Fitting a nanobody to Helicobacter pylori dephospho-CoA kinase

This site on Helicobacter pylori dephospho-CoA kinase poses a mixed chemical problem. Its helices and loops place oily side chains beside charged ones and exposed backbone, so a binder must cover the nonpolar patches while finding partners for the polar groups it shields from water. Structures and binding effects here are computed, not measured, and may be mistaken.

Target sequence: MILKNAIALTGGIGTGKSTTLKILESQGYKILDADKIAHQLLQEHRLEIAQRFGSDILEKDILNRKKLGAIVFQNANELKWLEDFLHPLIRECMLKKACELEKNHQAYFLDIPLFFEVGGKKRYPVSRVVLIYAPRALQIERLLERDKLKEAEILQRLACQMDIEQKRAMSDYIIDNSSSLKDLNKQVERFLKTLL

Starting nanobody: AVQLQASGGGFVQPGGSLRLSCAASGFTVGSANMNWFRQAPGKEREFVSEIQAYSGRTYYADSVKGRFTISRDNSKNTVYLQMNSLRAEDTATYYCAKAGYISYLDGGYFYWGQGTQVTVSS

Predicted starting complex, target first:
Amino acid sequence: MILKNAIALTGGIGTGKSTTLKILESQGYKILDADKIAHQLLQEHRLEIAQRFGSDILEKDILNRKKLGAIVFQNANELKWLEDFLHPLIRECMLKKACELEKNHQAYFLDIPLFFEVGGKKRYPVSRVVLIYAPRALQIERLLERDKLKEAEILQRLACQMDIEQKRAMSDYIIDNSSSLKDLNKQVERFLKTLL
Amino acid sequence: AVQLQASGGGFVQPGGSLRLSCAASGFTVGSANMNWFRQAPGKEREFVSEIQAYSGRTYYADSVKGRFTISRDNSKNTVYLQMNSLRAEDTATYYCAKAGYISYLDGGYFYWGQGTQVTVSS
Repeated sequence: MILKNAIALTGGIGTGKSTTLKILESQGYKILDADKIAHQLLQEHRLEIAQRFGSDILEKDILNRKKLGAIVFQNANELKWLEDFLHPLIRECMLKKACELEKNHQAYFLDIPLFFEVGGKKRYPVSRVVLIYAPRALQIERLLERDKLKEAEILQRLACQMDIEQKRAMSDYIIDNSSSLKDLNKQVERFLKTLL
Repeated sequence: AVQLQASGGGFVQPGGSLRLSCAASGFTVGSANMNWFRQAPGKEREFVSEIQAYSGRTYYADSVKGRFTISRDNSKNTVYLQMNSLRAEDTATYYCAKAGYISYLDGGYFYWGQGTQVTVSS
């Protein structure tokens, strides 16, 4: 099954994806947020998850994602259990919502932060993948200056994700955010015209 | 279970070479971002090099560029760090790590192997 009107939007740390999402929302486009769906599913299945990881991850019947992270980031077997449990549910929910949006015959966006890392079009059969791009050197510069991070922290964060050039090679359209934020608006407007 | 076994450290004179190995089990090194980090006494653990899942693209800390080469052998499920033109400041415990990220938990992670000591001294 191919989702004819679905567009996956991805990027990397320091590339401007959050700003691009705000622009798209202001234009009235529907966005399915994979992380928000994941958070909802974690809460809905909190008792099964707590049965595996212990009740300490629950605070007044609310799943504490930070405590859950502390467990799974320390133990690969626990992470694998969580991924095997949760990721099929995230996919199922995302696809159900996408199928509903397909009835409108209008473009909509899937915000899947790790789109390629989780399986790309094989897992989410979108019609187009759009990358919010900035070269690695600029990602580092922005994180040094804007977020006041040390180089060591930046290199660690970059090491945890697929590099931006591999994402660029795998994407169908590039929104180039290598210059100013004003230019980002122009790039997004130019992209949106390709959907008409 | 994910396990990483680093080896190949030792004593070497300045200008010498060493090759570190990181044998992995419980996952395929070609499908994960793999890293070398090092930690000198009294200092924080620092990034040395990475090799990206699938593409094999490599990145290096500025302090080791041109002297160190990360590589992998998928048939042996092993990552290597070839260290040439070694300097006293390269003295550290070297760690192999598997990297990943979980967006809905807002976190990157490293699963670490045991370290191997590299000492560069006259």

Numbering runs sequentially along each chain, not by an antibody scheme. Each trial changes the parent, meaning the best nanobody so far, whose binding loops are CDR1, CDR2 and CDR3.

1. Binder N35, in CDR1, only grazes target A159. How would N35M change the interaction with the target? Result: It is predicted to weaken it, so the parent stays. Methionine rests against A159, but binder F37 loses target Q156 and binder Y59 loses target R136. The longer side chain may win its contact by unsettling others.

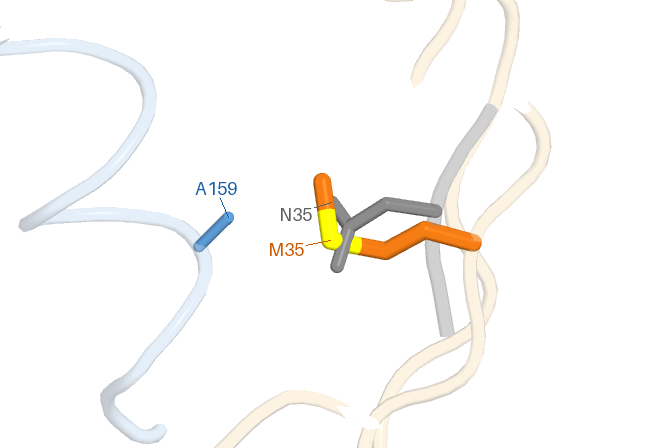
N35M beside target A159, with the old side chain gray, the new one orange and the target blue. Throughout, dashed lines are the polar contacts of just the one model drawn; the description keeps to bonds found in a majority of the models.

2. Binder Y54, in CDR2, brushes target Q166, while G108, in CDR3, hardly reaches target C160. Does Y54F+G108P give the target a stronger partner than the parent? Result: Yes, a stronger partner by prediction, and both changes carry forward. F54 remains a marginal contact, whereas P108 sits against C160 and binder I102 gains target E83. Proline may fill space or stiffen the loop, though this trial cannot divide the credit between the changes.

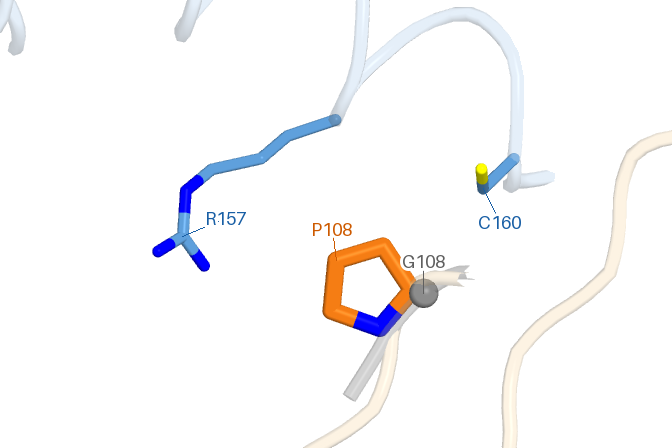
G108P with target R157 and C160.

3. Binder P108 now lies against target C160. How does the P108N variant stack up against the parent on binding? Result: Slightly ahead in the prediction, and it becomes the parent. Asparagine keeps C160 and also reaches target R157, while binder Y101 regains target Q161. A small polar side chain plausibly suits a spot bordered by arginine.

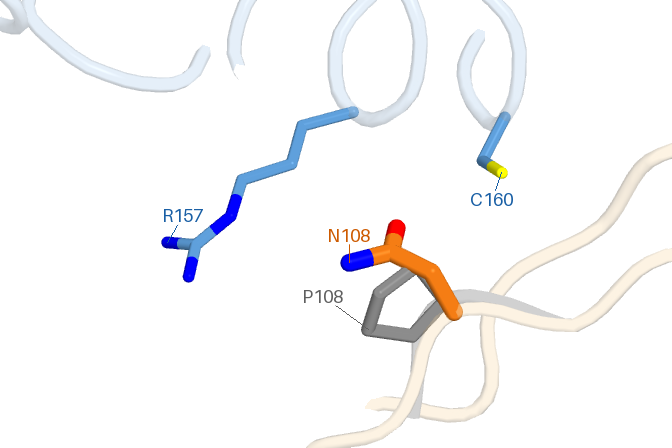
P108N with target R157 and C160.

4. Binder A32, in CDR1, has no lasting contact with the target. What is your best estimate: does A32S strengthen, weaken or preserve binding? Result: Preserves it, by this estimate, and the parent stays. Serine makes no lasting contact either, so its hydroxyl probably has no partner on the target.

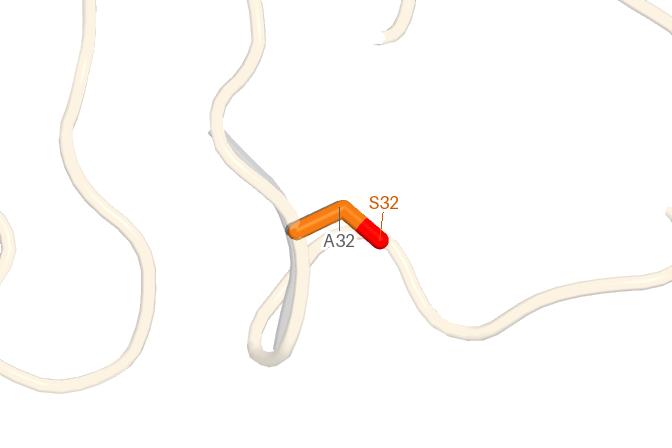
A32S, with no target residue near enough to draw.

5. Binder S55, in CDR2, nestles against target Q166 and hydrogen-bonds to it through both side chain and backbone. How would S55G change the interaction? Result: It is expected to weaken it, so S55 stays. Glycine scarcely meets Q166, and the binder's framework residues F37 and F47 lose target Q156 and L155. A new backbone hydrogen bond from binder A53 to Q166 apparently cannot replace the anchoring that serine provides.

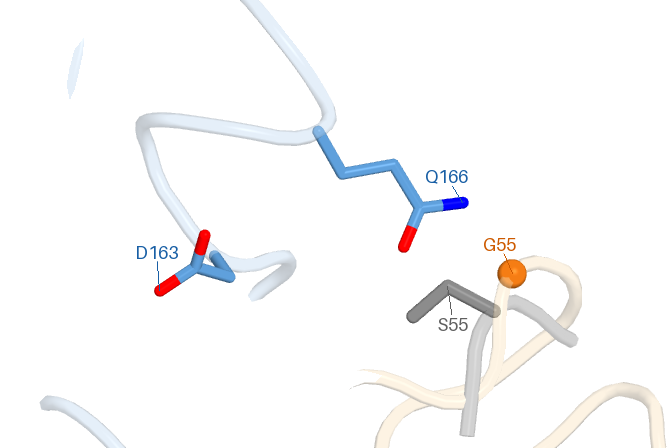
S55G with target D163 and Q166.

6. Binder Y101, in CDR3, lies across target L114, C160 and Q161. Does Y101L give the target a stronger partner than the parent? Result: Yes, a slightly stronger one as modelled, and it becomes the parent. Leucine meets target E117 instead, while binder S103, Y109 and F110 gain target L114, G69 and A159, respectively. Removing the bulky ring may let the loop settle, which could matter more than leucine's own contact.

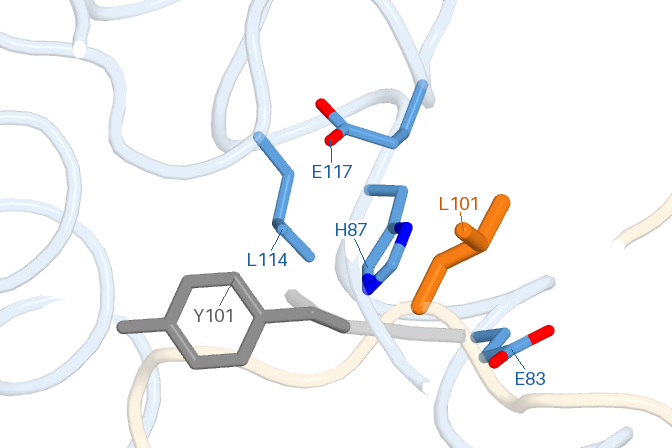
Y101L with target E83, H87, L114 and E117, the old binder laid onto the new pose.

7. Binder L101 touches target E117, and binder N108 rests on target Q156 and R157. How does L101N+N108G stack up against the parent? Result: Far behind it in predicted binding, so neither change is kept. N101 makes a backbone hydrogen bond to target E83, G108 only skims target F73, and binder Y109 leaves target G69 and F73. Lost packing along CDR3 is a likely cause, but either change could contribute.

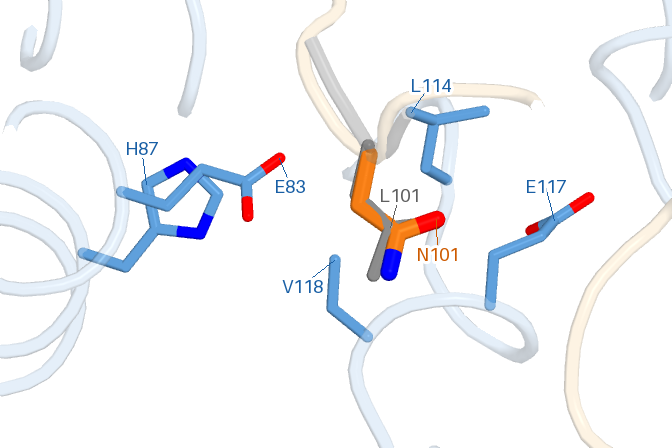
L101N with target E83, H87, L114, E117 and V118.

8. The parent still has L101 against target E117. Would you estimate that L101G strengthens, weakens or preserves binding? Result: Preserves it, by this prediction, and L101 stays. Glycine makes only glancing contact with target L114 and C160, while binder L105 gains target F73. The leucine side chain therefore seems dispensable, perhaps because its neighbours compensate.

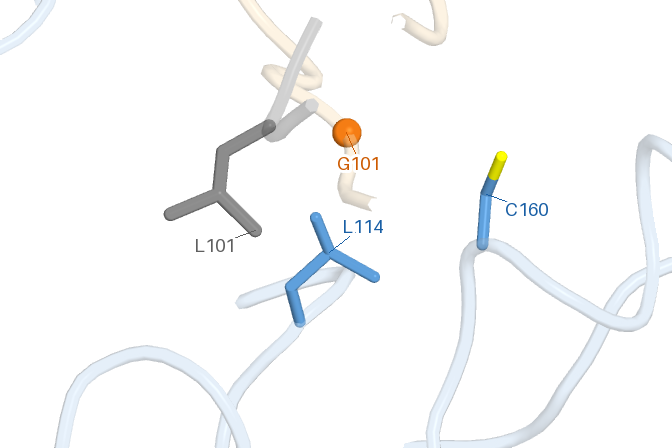
L101G with target L114 and C160, the old binder laid onto the new pose.

9. Binder Y104, in CDR3, sits among target A38, L86, H87 and I90, hydrogen-bonding to H87 and, through its backbone, to target H39. How would Y104T change the interaction? Result: It likely wouldn't change it, as computed, and the parent stays. Threonine touches target D35 and A38, keeps the backbone bond to H39 and adds one to target R65. These contacts may offset the loss of the ring.

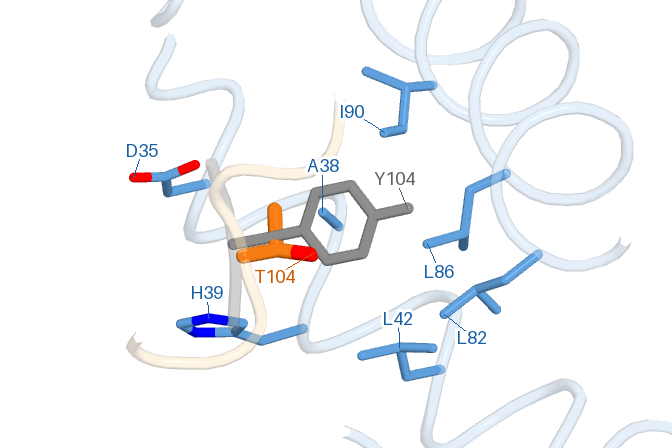
Y104T among target D35, A38, H39, L42, L82, L86 and I90.

10. Binder Y104 offers its hydroxyl to target H87, and phenylalanine is the same ring without that group. Does Y104F give the target a stronger partner? Result: No, an equivalent one by prediction, so Y104 stays. Phenylalanine loses H87, keeps the backbone bond to target H39 and adds target D35, L42 and L82. Wider packing in this largely oily pocket may balance the missing hydrogen bond.

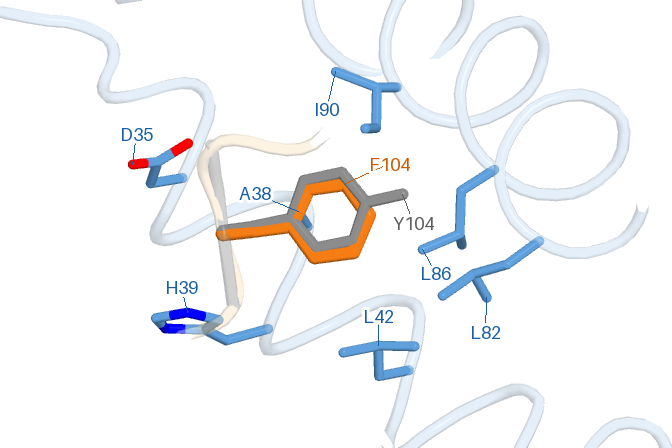
Y104F among target D35, A38, H39, L42, L82, L86 and I90.

11. With binder L101 on target E117 and binder N108 on target Q156 and R157, L101Y+N108G restores the starting residues at both positions. How does it stack up against the parent? Result: Far behind it, as modelled, and the parent stays. Tyrosine recovers target L114, C160 and Q161, but glycine gives up Q156 and R157 and merely brushes target F73 and C160. Both paired changes containing N108G fare badly, which suggests that a side chain at 108 matters, although N108G is not tested alone.

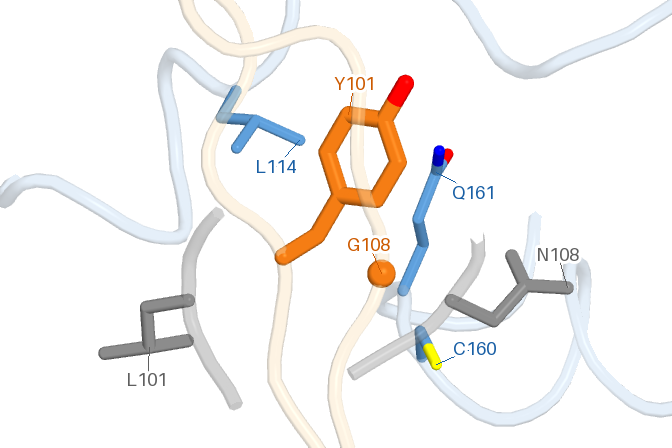
L101Y+N108G with target L114, C160 and Q161, the old binder laid onto the new pose.

12. Binder Q52, in CDR2, hydrogen-bonds to the backbone of target Q161 and D163 and lies against target M162 and D163. By your estimate, does Q52G strengthen, weaken or preserve binding? Result: Weakens it, by this prediction, so Q52 stays. Glycine holds no steady contact, though binder F54 now meets target M162 and Q166. That packing probably cannot replace an amide that pairs with exposed backbone.

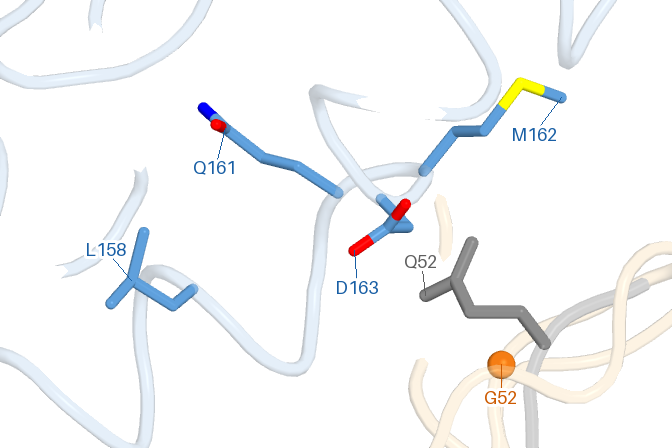
Q52G with target L158, Q161, M162 and D163.

13. In CDR3, binder I102 touches target L79, and binder N108 touches target Q156 and R157. How would I102V+N108Q change the interaction? Result: It is predicted to make little difference, and the parent stays. Valine meets target F73 and L79, and glutamine meets target R157 and C160. Each change keeps its chemical character, which may explain the tolerance, though opposing effects could also cancel.

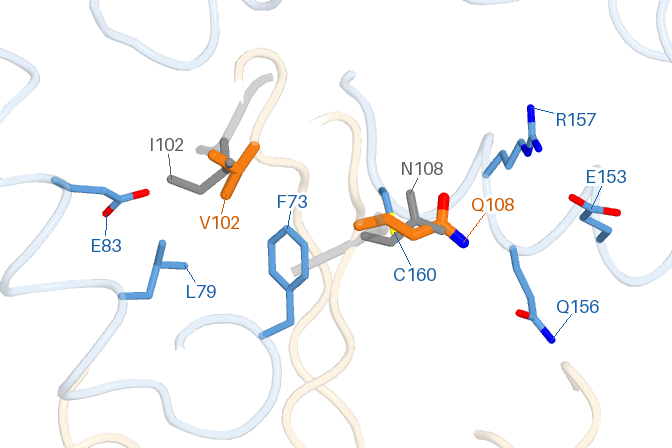
I102V+N108Q with target F73, L79, E83, E153, Q156, R157 and C160.

14. Also in CDR3, binder G100 grazes target C160, while binder F110 covers target Q156, A159 and C160. Does G100K+F110N give the target a stronger partner? Result: No, a far weaker one by prediction, and neither change is kept. Lysine forms a salt bridge with target E83, but N110 only skims target F73 and Q156. Losing the aromatic cover may cost more than the bridge returns, or lysine may strain a loop that needs glycine. The trial cannot separate these explanations.

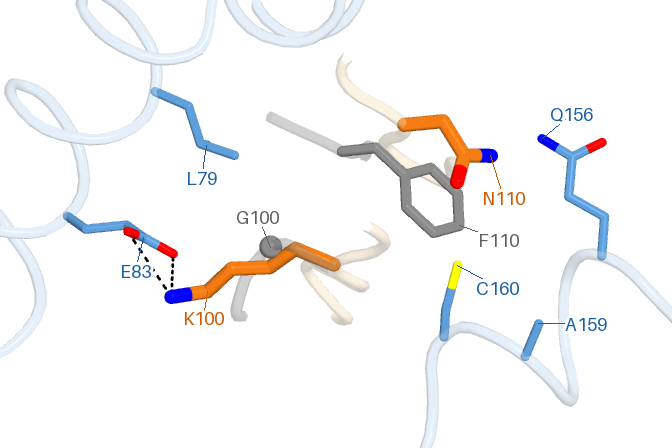
G100K+F110N with target L79, E83, Q156, A159 and C160.

15. Binder Y59, in CDR2, leans on target R136 and D163 and hydrogen-bonds to D163. How does Y59Q stack up against the parent? Result: Far behind it in computed binding, so Y59 stays. Glutamine touches and hydrogen-bonds to R136 but loses D163, and binder N33 loses its bond to the backbone of target A159. Tyrosine probably suits this charged pair because its rigid ring lies against the arginine while its hydroxyl reaches the aspartate.

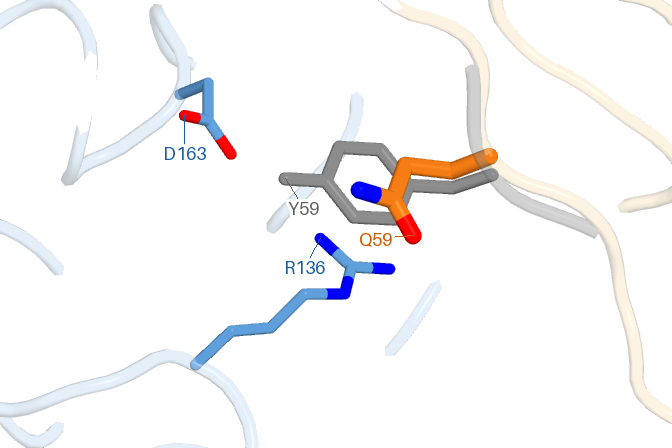
Y59Q with target R136 and D163.

The best design overall comes from trial 6. It carries Y54F+Y101L+G108N relative to the start and is predicted to bind far better, with a confidently modelled interface.

Final nanobody: AVQLQASGGGFVQPGGSLRLSCAASGFTVGSANMNWFRQAPGKEREFVSEIQAFSGRTYYADSVKGRFTISRDNSKNTVYLQMNSLRAEDTATYYCAKAGLISYLDGNYFYWGQGTQVTVSS

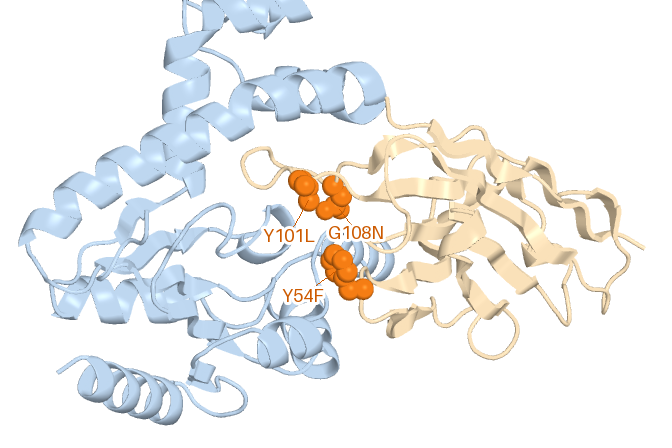
The whole final complex, with the target pale blue, the binder pale orange and side chains that differ from the start as orange spheres.

What does this target want from a binder? Around target R136 and Q161 to Q166, the predictions favor well-placed hydrogen bonding from CDR2: an amide at Q52, a small hydroxyl at S55 and a hydroxyl-bearing ring at Y59. Against target Q156 to C160, they favor a modest side chain at binder 108, with asparagine slightly ahead of proline. They also favor keeping binder G100 and aromatic F110, which are tested only together.

Other binder positions appear more forgiving. Leucine or glycine serves at 101, and tyrosine, phenylalanine or threonine serves at 104, each keeping the backbone bond to target H39. The predictions argue against methionine at binder 35, glycine at 52 or 55 and probably at 108, and glutamine at 59. A new hydrogen bond or salt bridge need not improve predicted binding when established contacts are lost along the way.